# Design review: an antibody Fv against a LytTR family protein

The target is a LytTR family DNA-binding domain-containing protein from Lactobacillaceae, possibly a single domain of it. The site lies mostly on β-strands and their loops, where exposed aromatic side chains sit among charged ones.

Target sequence: MVQIDQIIAIEVFENELTIYTHEKIYRLRGQLKKMTERINDGNFVQISKNTVINLNHLDSLETAFSGNMTAFLTDDLKFSVSRKYLTELKGQLGM

Starting Fv: VH: EVQLVQSGAEVKKPGESLKISCKGSGYTFTDYDMHWVRQAPGQRLEWMGSIDTDNGKPAYNQKFKDRFVFSLDTSVSTAYLQISSLKAEDTAVYYCARAYNLFLGYWGQGTTVTVSS VL: DIQMTQSPSSVSASVGDRVTITCSASQGIDNWLNWYQQKPGKAPKLLIYHRSLLKSGVPSRFSGSGSGTDFTLTISSLQPEDFATYYCQYADPYSYTFGGGTKLEIK

Computed backbone of the complex, before any changes:
């Protein structure tokens, strides 16, 4: 059982969830939406169709090429932020 | 199922132009950027740049900022690579690839371009 | 700019062998290091992303490891269908950089 505060980010690729934590990366079959609903924690924000991050682990947002943004998290993790999700992310951060 | 289907092989002479198409299917085209990658015969893969499929804004690797133009027709879920003033060194296979996060998960079959006198 | 250097440039091995391919970065990087397999006449295929995560459907004989400047792709028991060229690739917010490739030949 993974404690919610240890979760840095959750990513899905081809129906496989990857849960990034400080100690270990967990892999299991599943849907991102269902996992996010099970966690039910407002600090978990979707940043693209396939990625949810824990804001408690967010270090910075930086501009990438093509105007996209990259979210840098703890443990040297980084993920692309989709333009469609950027407005909601900025809202959660008080920007 | 995600598929990227590219236009067919081209044989051209120096000075001519060409336009390669890459049609995406099995996903929402505007949700993912499109990248272009070149591979000259016997050479490594070279990232050429990308285009934001939602707003059409391209970003080019500095090596490819001249004579190479990325464009879109989102009404038919298609990205284009246009090469003008072709040179012999443009002979290569050109791939489109769909980026997700920081990797290229899906690739087109490639378009072979031969430029010879 | 970060450069990726692969070694060896080619390797010849027998079915059943353990093969290790190295990718070195010109400076320390994070673990967003990916591996692709390319067979002659075909597009590259993603094998491994984020250093060690296998794409769905990739056989478990493939694995990735490393950190800092040095990353490896390992094939634990080489199969005939593994004849291919393997590329590493690193991405930062500004560019994607591929290594020079390692051609794996089956004896």
């Amino acid at each position: 059982m993974v404690q919610i505060d240890q979760i840095i980010a959750i990513e899905v690729f081809e129906n496989e969830l990857t849960i990034y934590t400080h100690e270990k990366i967990y892999r299991l079959r599943g849907q991102l939406k269902k996992m996010t609903e099970r966690i039910n924690d407002g600090n978990f924000v979707q940043i693209s169709k396939n990625t949810v991050i824990n804001l408690n682990h967010l270090d910075s947002l930086e501009t990438a090429f093509s105007g996209n943004m990259t979210a840098f998290l703890t443990d040297d993790l980084k993920f692309s932020v989709s333009r469609k999700y950027l407005t909601e992310l900025k809202g959660q951060l008080g920007m | 199922e995600v598929q990227l289907v590219q236009s067919g092989a081209e044989v051209k002479k120096p000075g001519e132009s060409l336009k390669i198409s890459c049609k995406g299917s099995g996903y929402t085209f505007t949700d993912y950027d499109m990248h272009w990658v070149r591979q000259a015969p016997g050479q490594r893969l070279e990232w050429m740049g990308s285009i934001d499929t939602d707003n059409g804004k391209p970003a080019y690797n500095q090596k490819f900022k001249d004579r190479f133009v990325f464009s879109l027709d989102t009404s038919v879920s298609t990205a284009y690579l246009q090469i003008s003033s072709l040179k012999a060194e443009d002979t290569a296979v050109y791939y489109c690839a769909r980026a997700y996060n920081l990797f290229l998960g899906y690739w087109g079959q490639g378009t072979t371009v031969t430029v010879s006198s | 700019d970060i450069q990726m250097t692969q070694s060896p440039s080619s390797v010849s091995a027998s079915v059943g062998d353990r093969v290790t391919i190295t990718c070195s970065a010109s400076q320390g990087i994070d673990n967003w290091l990916n591996w692709y397999q390319q067979k002659p006449g075909k597009a590259p295929k993603l094998l491994i992303y984020h250093r060690s995560l296998l794409k769905s459907g990739v056989p478990s004989r493939f694995s990735g490891s490393g950190s800092g400047t040095d990353f490896t792709l390992t094939i634990s028991s080489l199969q005939p269908e593994d004849f291919a060229t393997y590329y590493c690739q690193y991405a930062d917010p500004y560019s994607y950089t591929f290594g020079g490739g390692t051609k794996l030949e089956i004896k």

All structures and outcomes are computed rather than measured, with each comparison resting on how a structure prediction model scores the interface. Numbering is sequential along each chain. Binder residues carry VH or VL, and unprefixed residues belong to the target.

## 1. VL Tyr94Lys

VL Tyr94Lys, in CDR-L3, outperforms the starting design in silico. The tyrosine only grazes Glu62, Thr63 and Phe65, and the lysine just brushes the last two. Elsewhere, VH Tyr100 gains packing against Val12 and VH Asn101 a hydrogen bond to Glu11. The local contacts do not explain the gain. This mutant becomes the current lead.

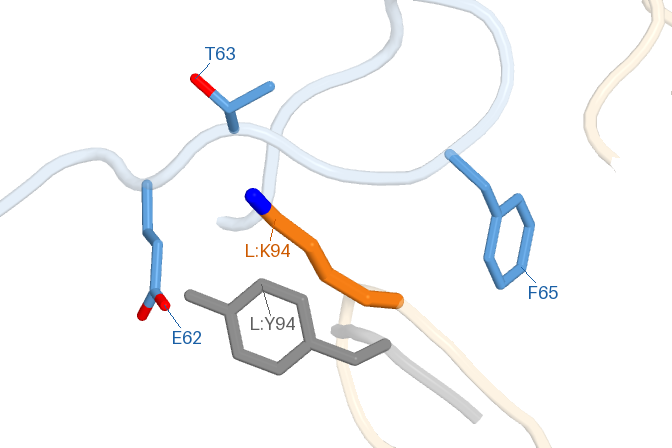
VL Tyr94Lys beside Glu62, Thr63 and Phe65, with the old side chain gray, the new one orange and target residues blue. In every panel, a dashed line is a polar contact in that particular model; the description keeps to bonds found in a majority of the models.

## 2. VH Asp54Ile and VL Tyr90Phe

Pairing VH Asp54Ile with VL Tyr90Phe leaves the score about level, so neither is kept. In CDR-H2, isoleucine rests against Arg83 and Lys84, which the aspartate hardly reaches. In CDR-L3, removing the hydroxyl removes a hydrogen bond to Lys78. The gain and loss may offset each other.

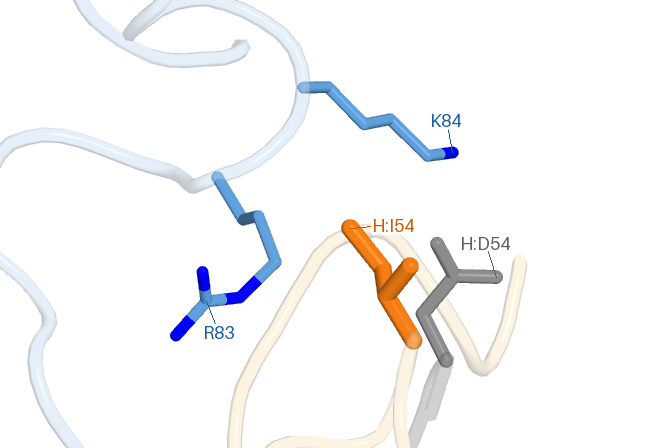
VH Asp54Ile beside Arg83 and Lys84.

## 3. VL Lys55Glu and VL Lys94Tyr

VL Lys55Glu with the reversion VL Lys94Tyr is far inferior to the current lead by the score. The CDR-L2 lysine lies against Phe13 and forms a salt bridge with Glu14. The mutant cannot be placed reliably, so its contacts are unknown. Repulsion from Glu14 plausibly adds to the cost of undoing the first replacement.

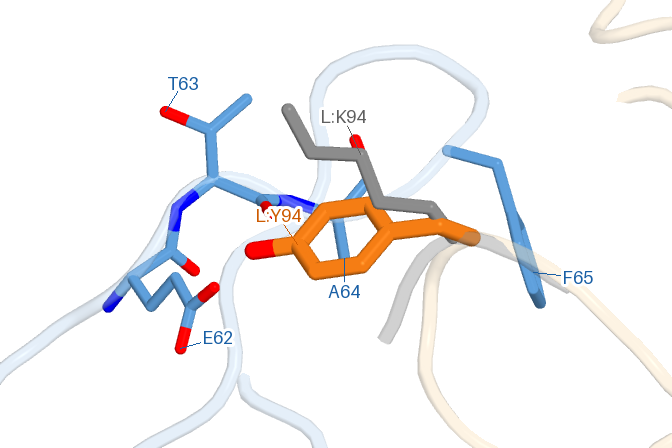
VL Lys94Tyr, laid onto the earlier design's pose, near Glu62, Thr63, Ala64 and Phe65.

## 4. VL Asp92Tyr

VL Asp92Tyr underperforms in silico and is dropped. The CDR-L3 aspartate skims Phe65 and Lys78, while tyrosine skims only Lys78, although VL Lys94 now meets Ala64. These marginal contacts explain little, but losing a negative charge near Lys78 may matter.

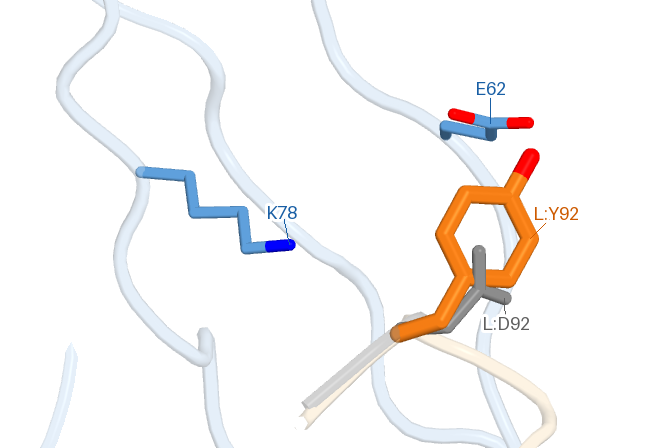
VL Asp92Tyr with Glu62 and Lys78.

## 5. VH Tyr100Phe and VL Leu53Phe

The mutant carrying VH Tyr100Phe and VL Leu53Phe is inferior by the score. The CDR-H3 ring stays against Phe13 and Asn50 but loses its hydrogen bonds to Asn50 and the Val12 backbone. The CDR-L2 phenylalanine adds Thr18 and Ile25 to leucine's contacts with Tyr20 and Arg27. Lost hydrogen bonds, including one from VL Trp32 to the Lys78 backbone, may outweigh the wider packing.

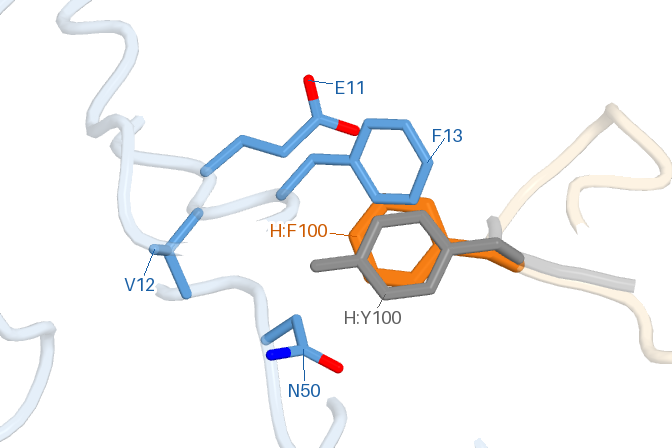
VH Tyr100Phe among Glu11, Val12, Phe13 and Asn50.

## 6. VH Asp31Leu and VL Ala91Lys

Together, VH Asp31Leu and VL Ala91Lys underperform heavily in silico. The CDR-H1 aspartate forms salt bridges with Lys49 and Lys84, whereas leucine merely leans on Lys84. In CDR-L3, a backbone hydrogen bond to Lys78 disappears and a positive charge arrives near that lysine. Both replacements probably suit these basic residues poorly.

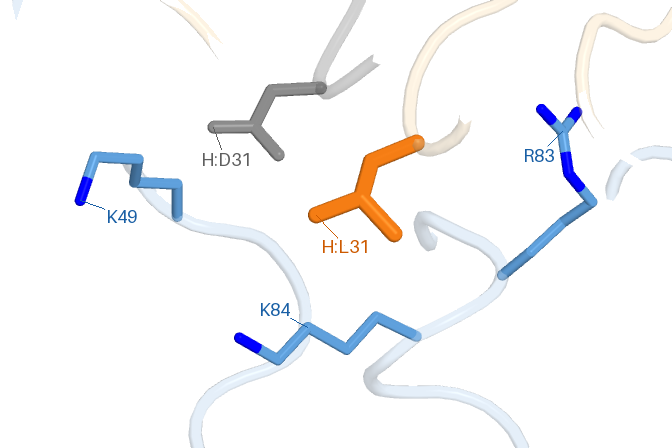
VH Asp31Leu near Lys49, Arg83 and Lys84.

## 7. VL Asp30Tyr and VL Leu53Ile

VL Asp30Tyr with VL Leu53Ile is superior by the score and becomes the current lead. In CDR-L1, tyrosine trades a salt bridge with Lys78 for broad packing across Phe72, Asp76, Leu77 and Lys78. The isoleucine keeps Tyr20 and exchanges Arg27 for Thr18 and Ile25. The pose shifts, and VH Asp31 loses both salt bridges. Broader VL packing likely compensates, though neither replacement can be credited alone.

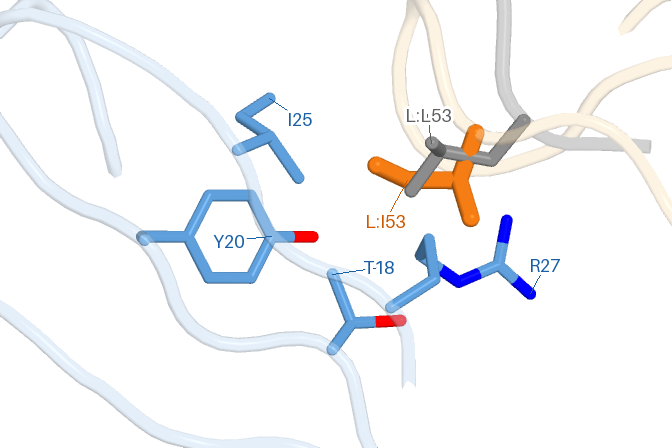
VL Leu53Ile with Thr18, Tyr20, Ile25 and Arg27.

## 8. VH Tyr100Asp and VH Leu102Phe

Two CDR-H3 replacements, VH Tyr100Asp and VH Leu102Phe, jointly underperform the current lead in silico. Aspartate keeps Phe13 and hydrogen-bonds to Asn50 instead of the Val12 backbone. Phenylalanine reaches Thr70, Lys78 and Phe79, where leucine has no stable contact. The pose moves and VL Asn31 leaves Leu77, suggesting that the added bulk unsettles the VL fit.

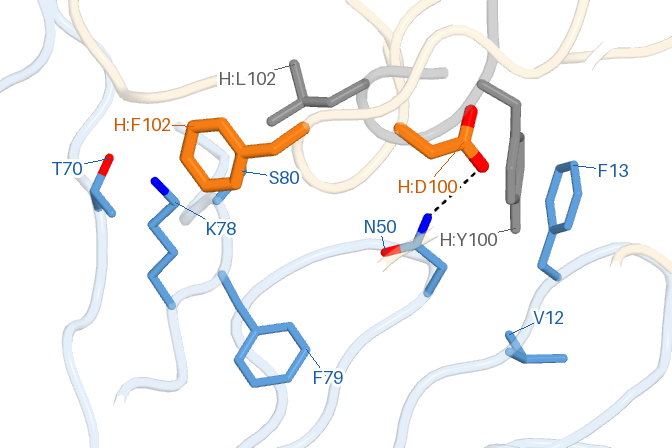
VH Tyr100Asp and VH Leu102Phe with Val12, Phe13, Asn50, Thr70, Lys78 and Phe79.

## 9. VH Tyr106Gln and VL Tyr90Gly

With VH Tyr106Gln and VL Tyr90Gly, the score is essentially unchanged and the current lead stands. Glutamine preserves the CDR-H3 hydrogen bond to Glu14 without the ring's packing. Glycine gives up only a glancing contact with Lys78. Neither ring appears essential in this pose.

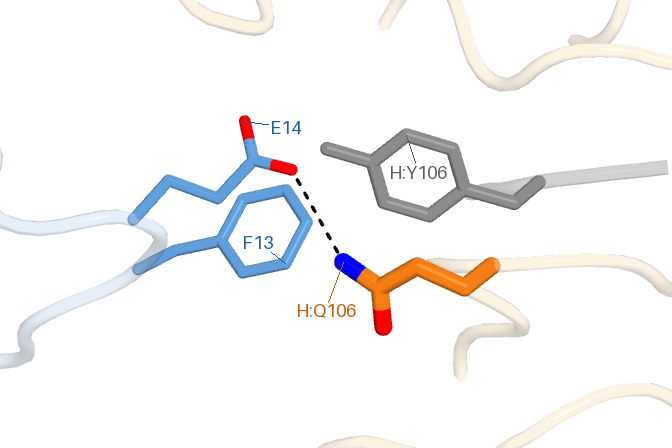
VH Tyr106Gln beside Phe13 and Glu14.

## 10. VL Tyr30Arg and VL Ser56Tyr

VL Tyr30Arg plus VL Ser56Tyr is far inferior by the score. Arginine forms a salt bridge with Asp76 but abandons Phe72, Leu77 and Lys78, and the pose shifts. The new CDR-L2 tyrosine lies against Glu16, which serine scarcely meets. The added contacts seem a poor exchange for the lost aromatic packing.

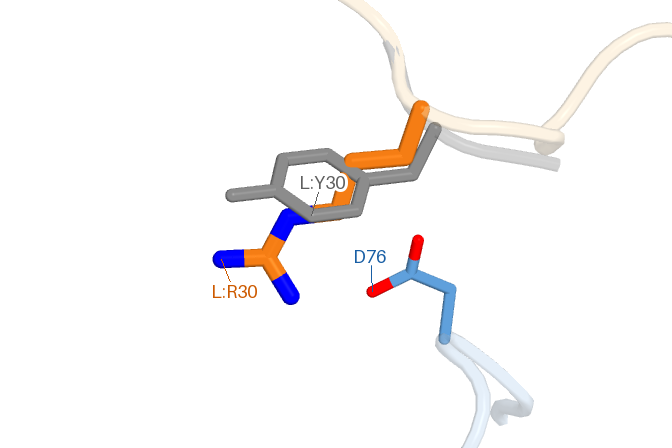
VL Tyr30Arg near Asp76, with the old binder laid onto the new pose.

## 11. VL Tyr30Trp and VL Lys94Ile

Combining VL Tyr30Trp and VL Lys94Ile gives a mutant that underperforms by a wide margin in silico. Tryptophan covers the same residues as tyrosine, and isoleucine sits against Phe65 as lysine does. The contacts neither explain the drop nor show which replacement causes it.

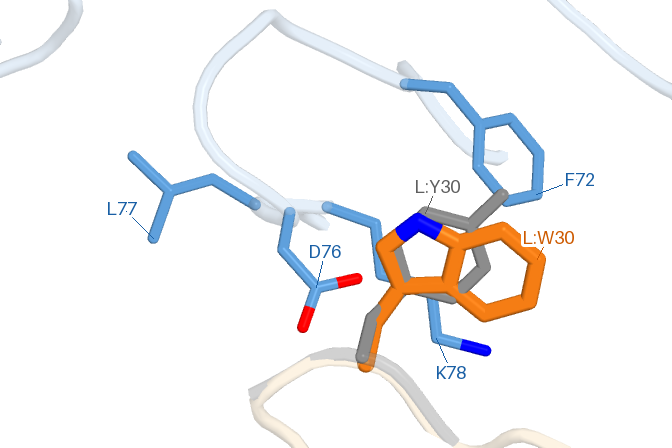
VL Tyr30Trp with Phe72, Asp76, Leu77 and Lys78.

## 12. VH Tyr100Asp and VL Lys55Arg

VH Tyr100Asp, now paired with VL Lys55Arg, outperforms in silico, and both enter the current lead. Aspartate retains Phe13 but gives up Val12 and Asn50. Arginine also retains Phe13 and adds a salt bridge to Glu14, which lysine lacks in this pose. Nearby, VH Tyr106 gains Phe13, and VH Asn101 switches its hydrogen bond from Glu11 to Thr51. Arginine's longer reach is a plausible cause, but neither replacement is tested alone.

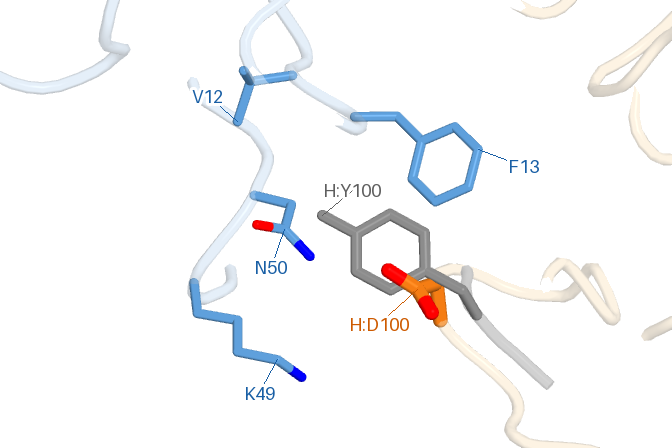
VH Tyr100Asp among Val12, Phe13, Lys49 and Asn50.

## 13. VL Tyr49Leu and VL Ile53Gln

By the score, VL Tyr49Leu with VL Ile53Gln is inferior. The framework leucine still meets Phe13, though without an aromatic ring. Glutamine hydrogen-bonds to Glu11, Thr18 and Tyr20 but loses isoleucine's packing against Tyr20 and Ile25. This strand surface may favor nonpolar cover, since polar groups must shed water to bond there.

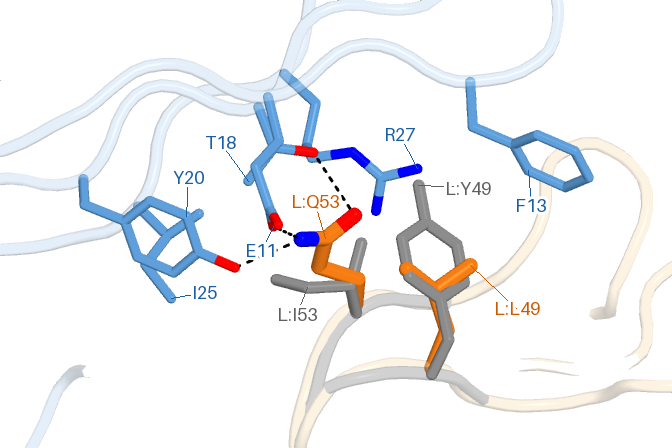
VL Ile53Gln and VL Tyr49Leu with Glu11, Phe13, Thr18, Tyr20 and Ile25.

## 14. VH Asp100Glu and VL Tyr30Ile

The pair VH Asp100Glu and VL Tyr30Ile underperforms sharply in silico. Glutamate keeps Phe13 and adds a hydrogen bond to Asn50. Isoleucine only grazes Lys78, where tyrosine covers Phe72, Asp76 and Lys78. The pose shifts, and VL Asn31 and VL Trp32 lose contacts too, consistent with the tyrosine anchoring CDR-L1.

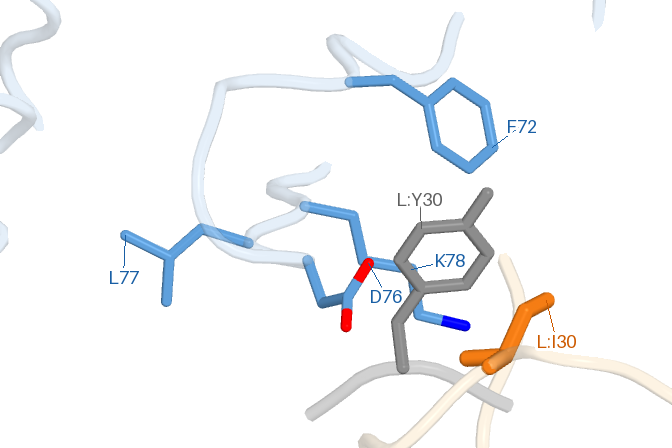
VL Tyr30Ile with Phe72, Asp76, Leu77 and Lys78.

## 15. VH Asp31Leu and VL Lys94Thr

VH Asp31Leu with VL Lys94Thr scores on a par with the current lead and is not kept. Leucine preserves the hydrogen bond to Lys49, which comes from the binder's backbone, and threonine maintains the Phe65 contact. Unlike in mutant 6, the aspartate has no salt bridges to lose, which may explain the tolerance.

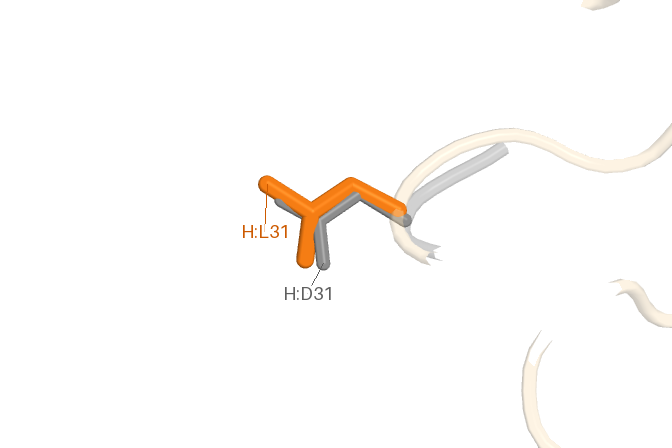
VH Asp31Leu, with no target residue close enough to be drawn.

## 16. VH Tyr32Trp and VL Leu54Ser

VH Tyr32Trp and VL Leu54Ser together make little difference in silico, so the current lead stays. Either CDR-H1 ring rests against Lys49. VL position 54 bonds to Arg27 through its own backbone, so its side chain probably matters little.

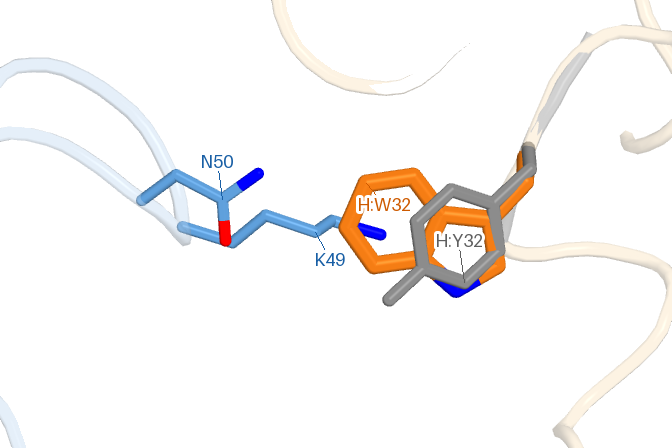
VH Tyr32Trp beside Lys49 and Asn50.

## 17. VH Tyr106Lys and VL His50Arg

The mutant with VH Tyr106Lys and VL His50Arg is greatly inferior by the score. Lysine gains a salt bridge to Glu14 but loses Phe13. In CDR-L2, arginine turns histidine's hydrogen bond with Glu11 into a salt bridge and presses against Tyr20 and Phe79. Meanwhile VL Trp32 loses Ser80, and VL Arg51 loses its bond to the Asp76 backbone. The long charged side chains may disturb the neighboring fit.

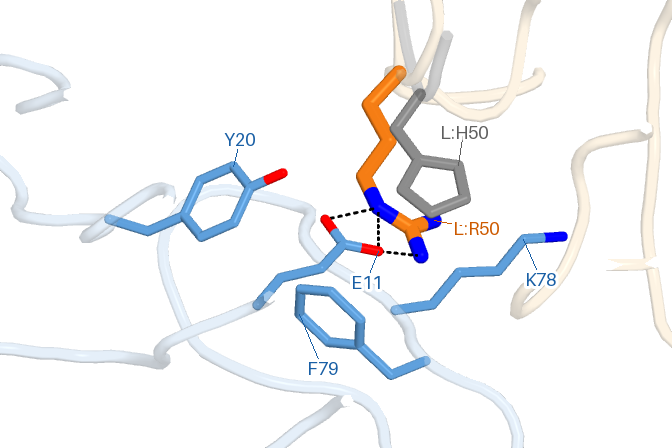
VL His50Arg among Glu11, Tyr20, Lys78 and Phe79.

## The final design and what the target favors

Mutant 12 is the best overall, far superior to the start by the score, with a confidently predicted interface. It carries VH Tyr100Asp, VL Asp30Tyr, VL Leu53Ile, VL Lys55Arg and VL Tyr94Lys.

Final Fv: VH: EVQLVQSGAEVKKPGESLKISCKGSGYTFTDYDMHWVRQAPGQRLEWMGSIDTDNGKPAYNQKFKDRFVFSLDTSVSTAYLQISSLKAEDTAVYYCARADNLFLGYWGQGTTVTVSS VL: DIQMTQSPSSVSASVGDRVTITCSASQGIYNWLNWYQQKPGKAPKLLIYHRSILRSGVPSRFSGSGSGTDFTLTISSLQPEDFATYYCQYADPKSYTFGGGTKLEIK

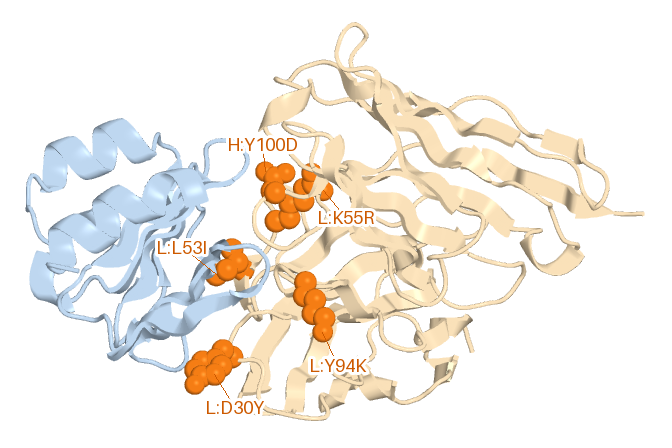
The final complex, with the target pale blue, the binder pale orange and side chains that differ from the start as orange spheres.

The predictions favor an interface carried largely by VL. On one side, VL Tyr30, VL Asn31 and VL Trp32 cover the patch around Phe72 and Lys78. On the other, VL Tyr49, VH Phe103 and VH Tyr106 surround Phe13 with rings, while VL Arg55 supplies a positive charge for Glu14. A branched nonpolar side chain at VL 53 suits Thr18, Tyr20 and Ile25, and lysine is preferred to tyrosine at VL 94. In the final pose, VH 31, VH 32 and VL 54 appear tolerant.

Most of the evidence comes from paired replacements. With that limit, the predictions argue against replacing VL Tyr30 or VL Asp92, placing an acid at VL 55, or adding bulk at VH 102 or VL 50. They also disfavor new salt bridges and hydrogen bonds that come at the expense of existing packing.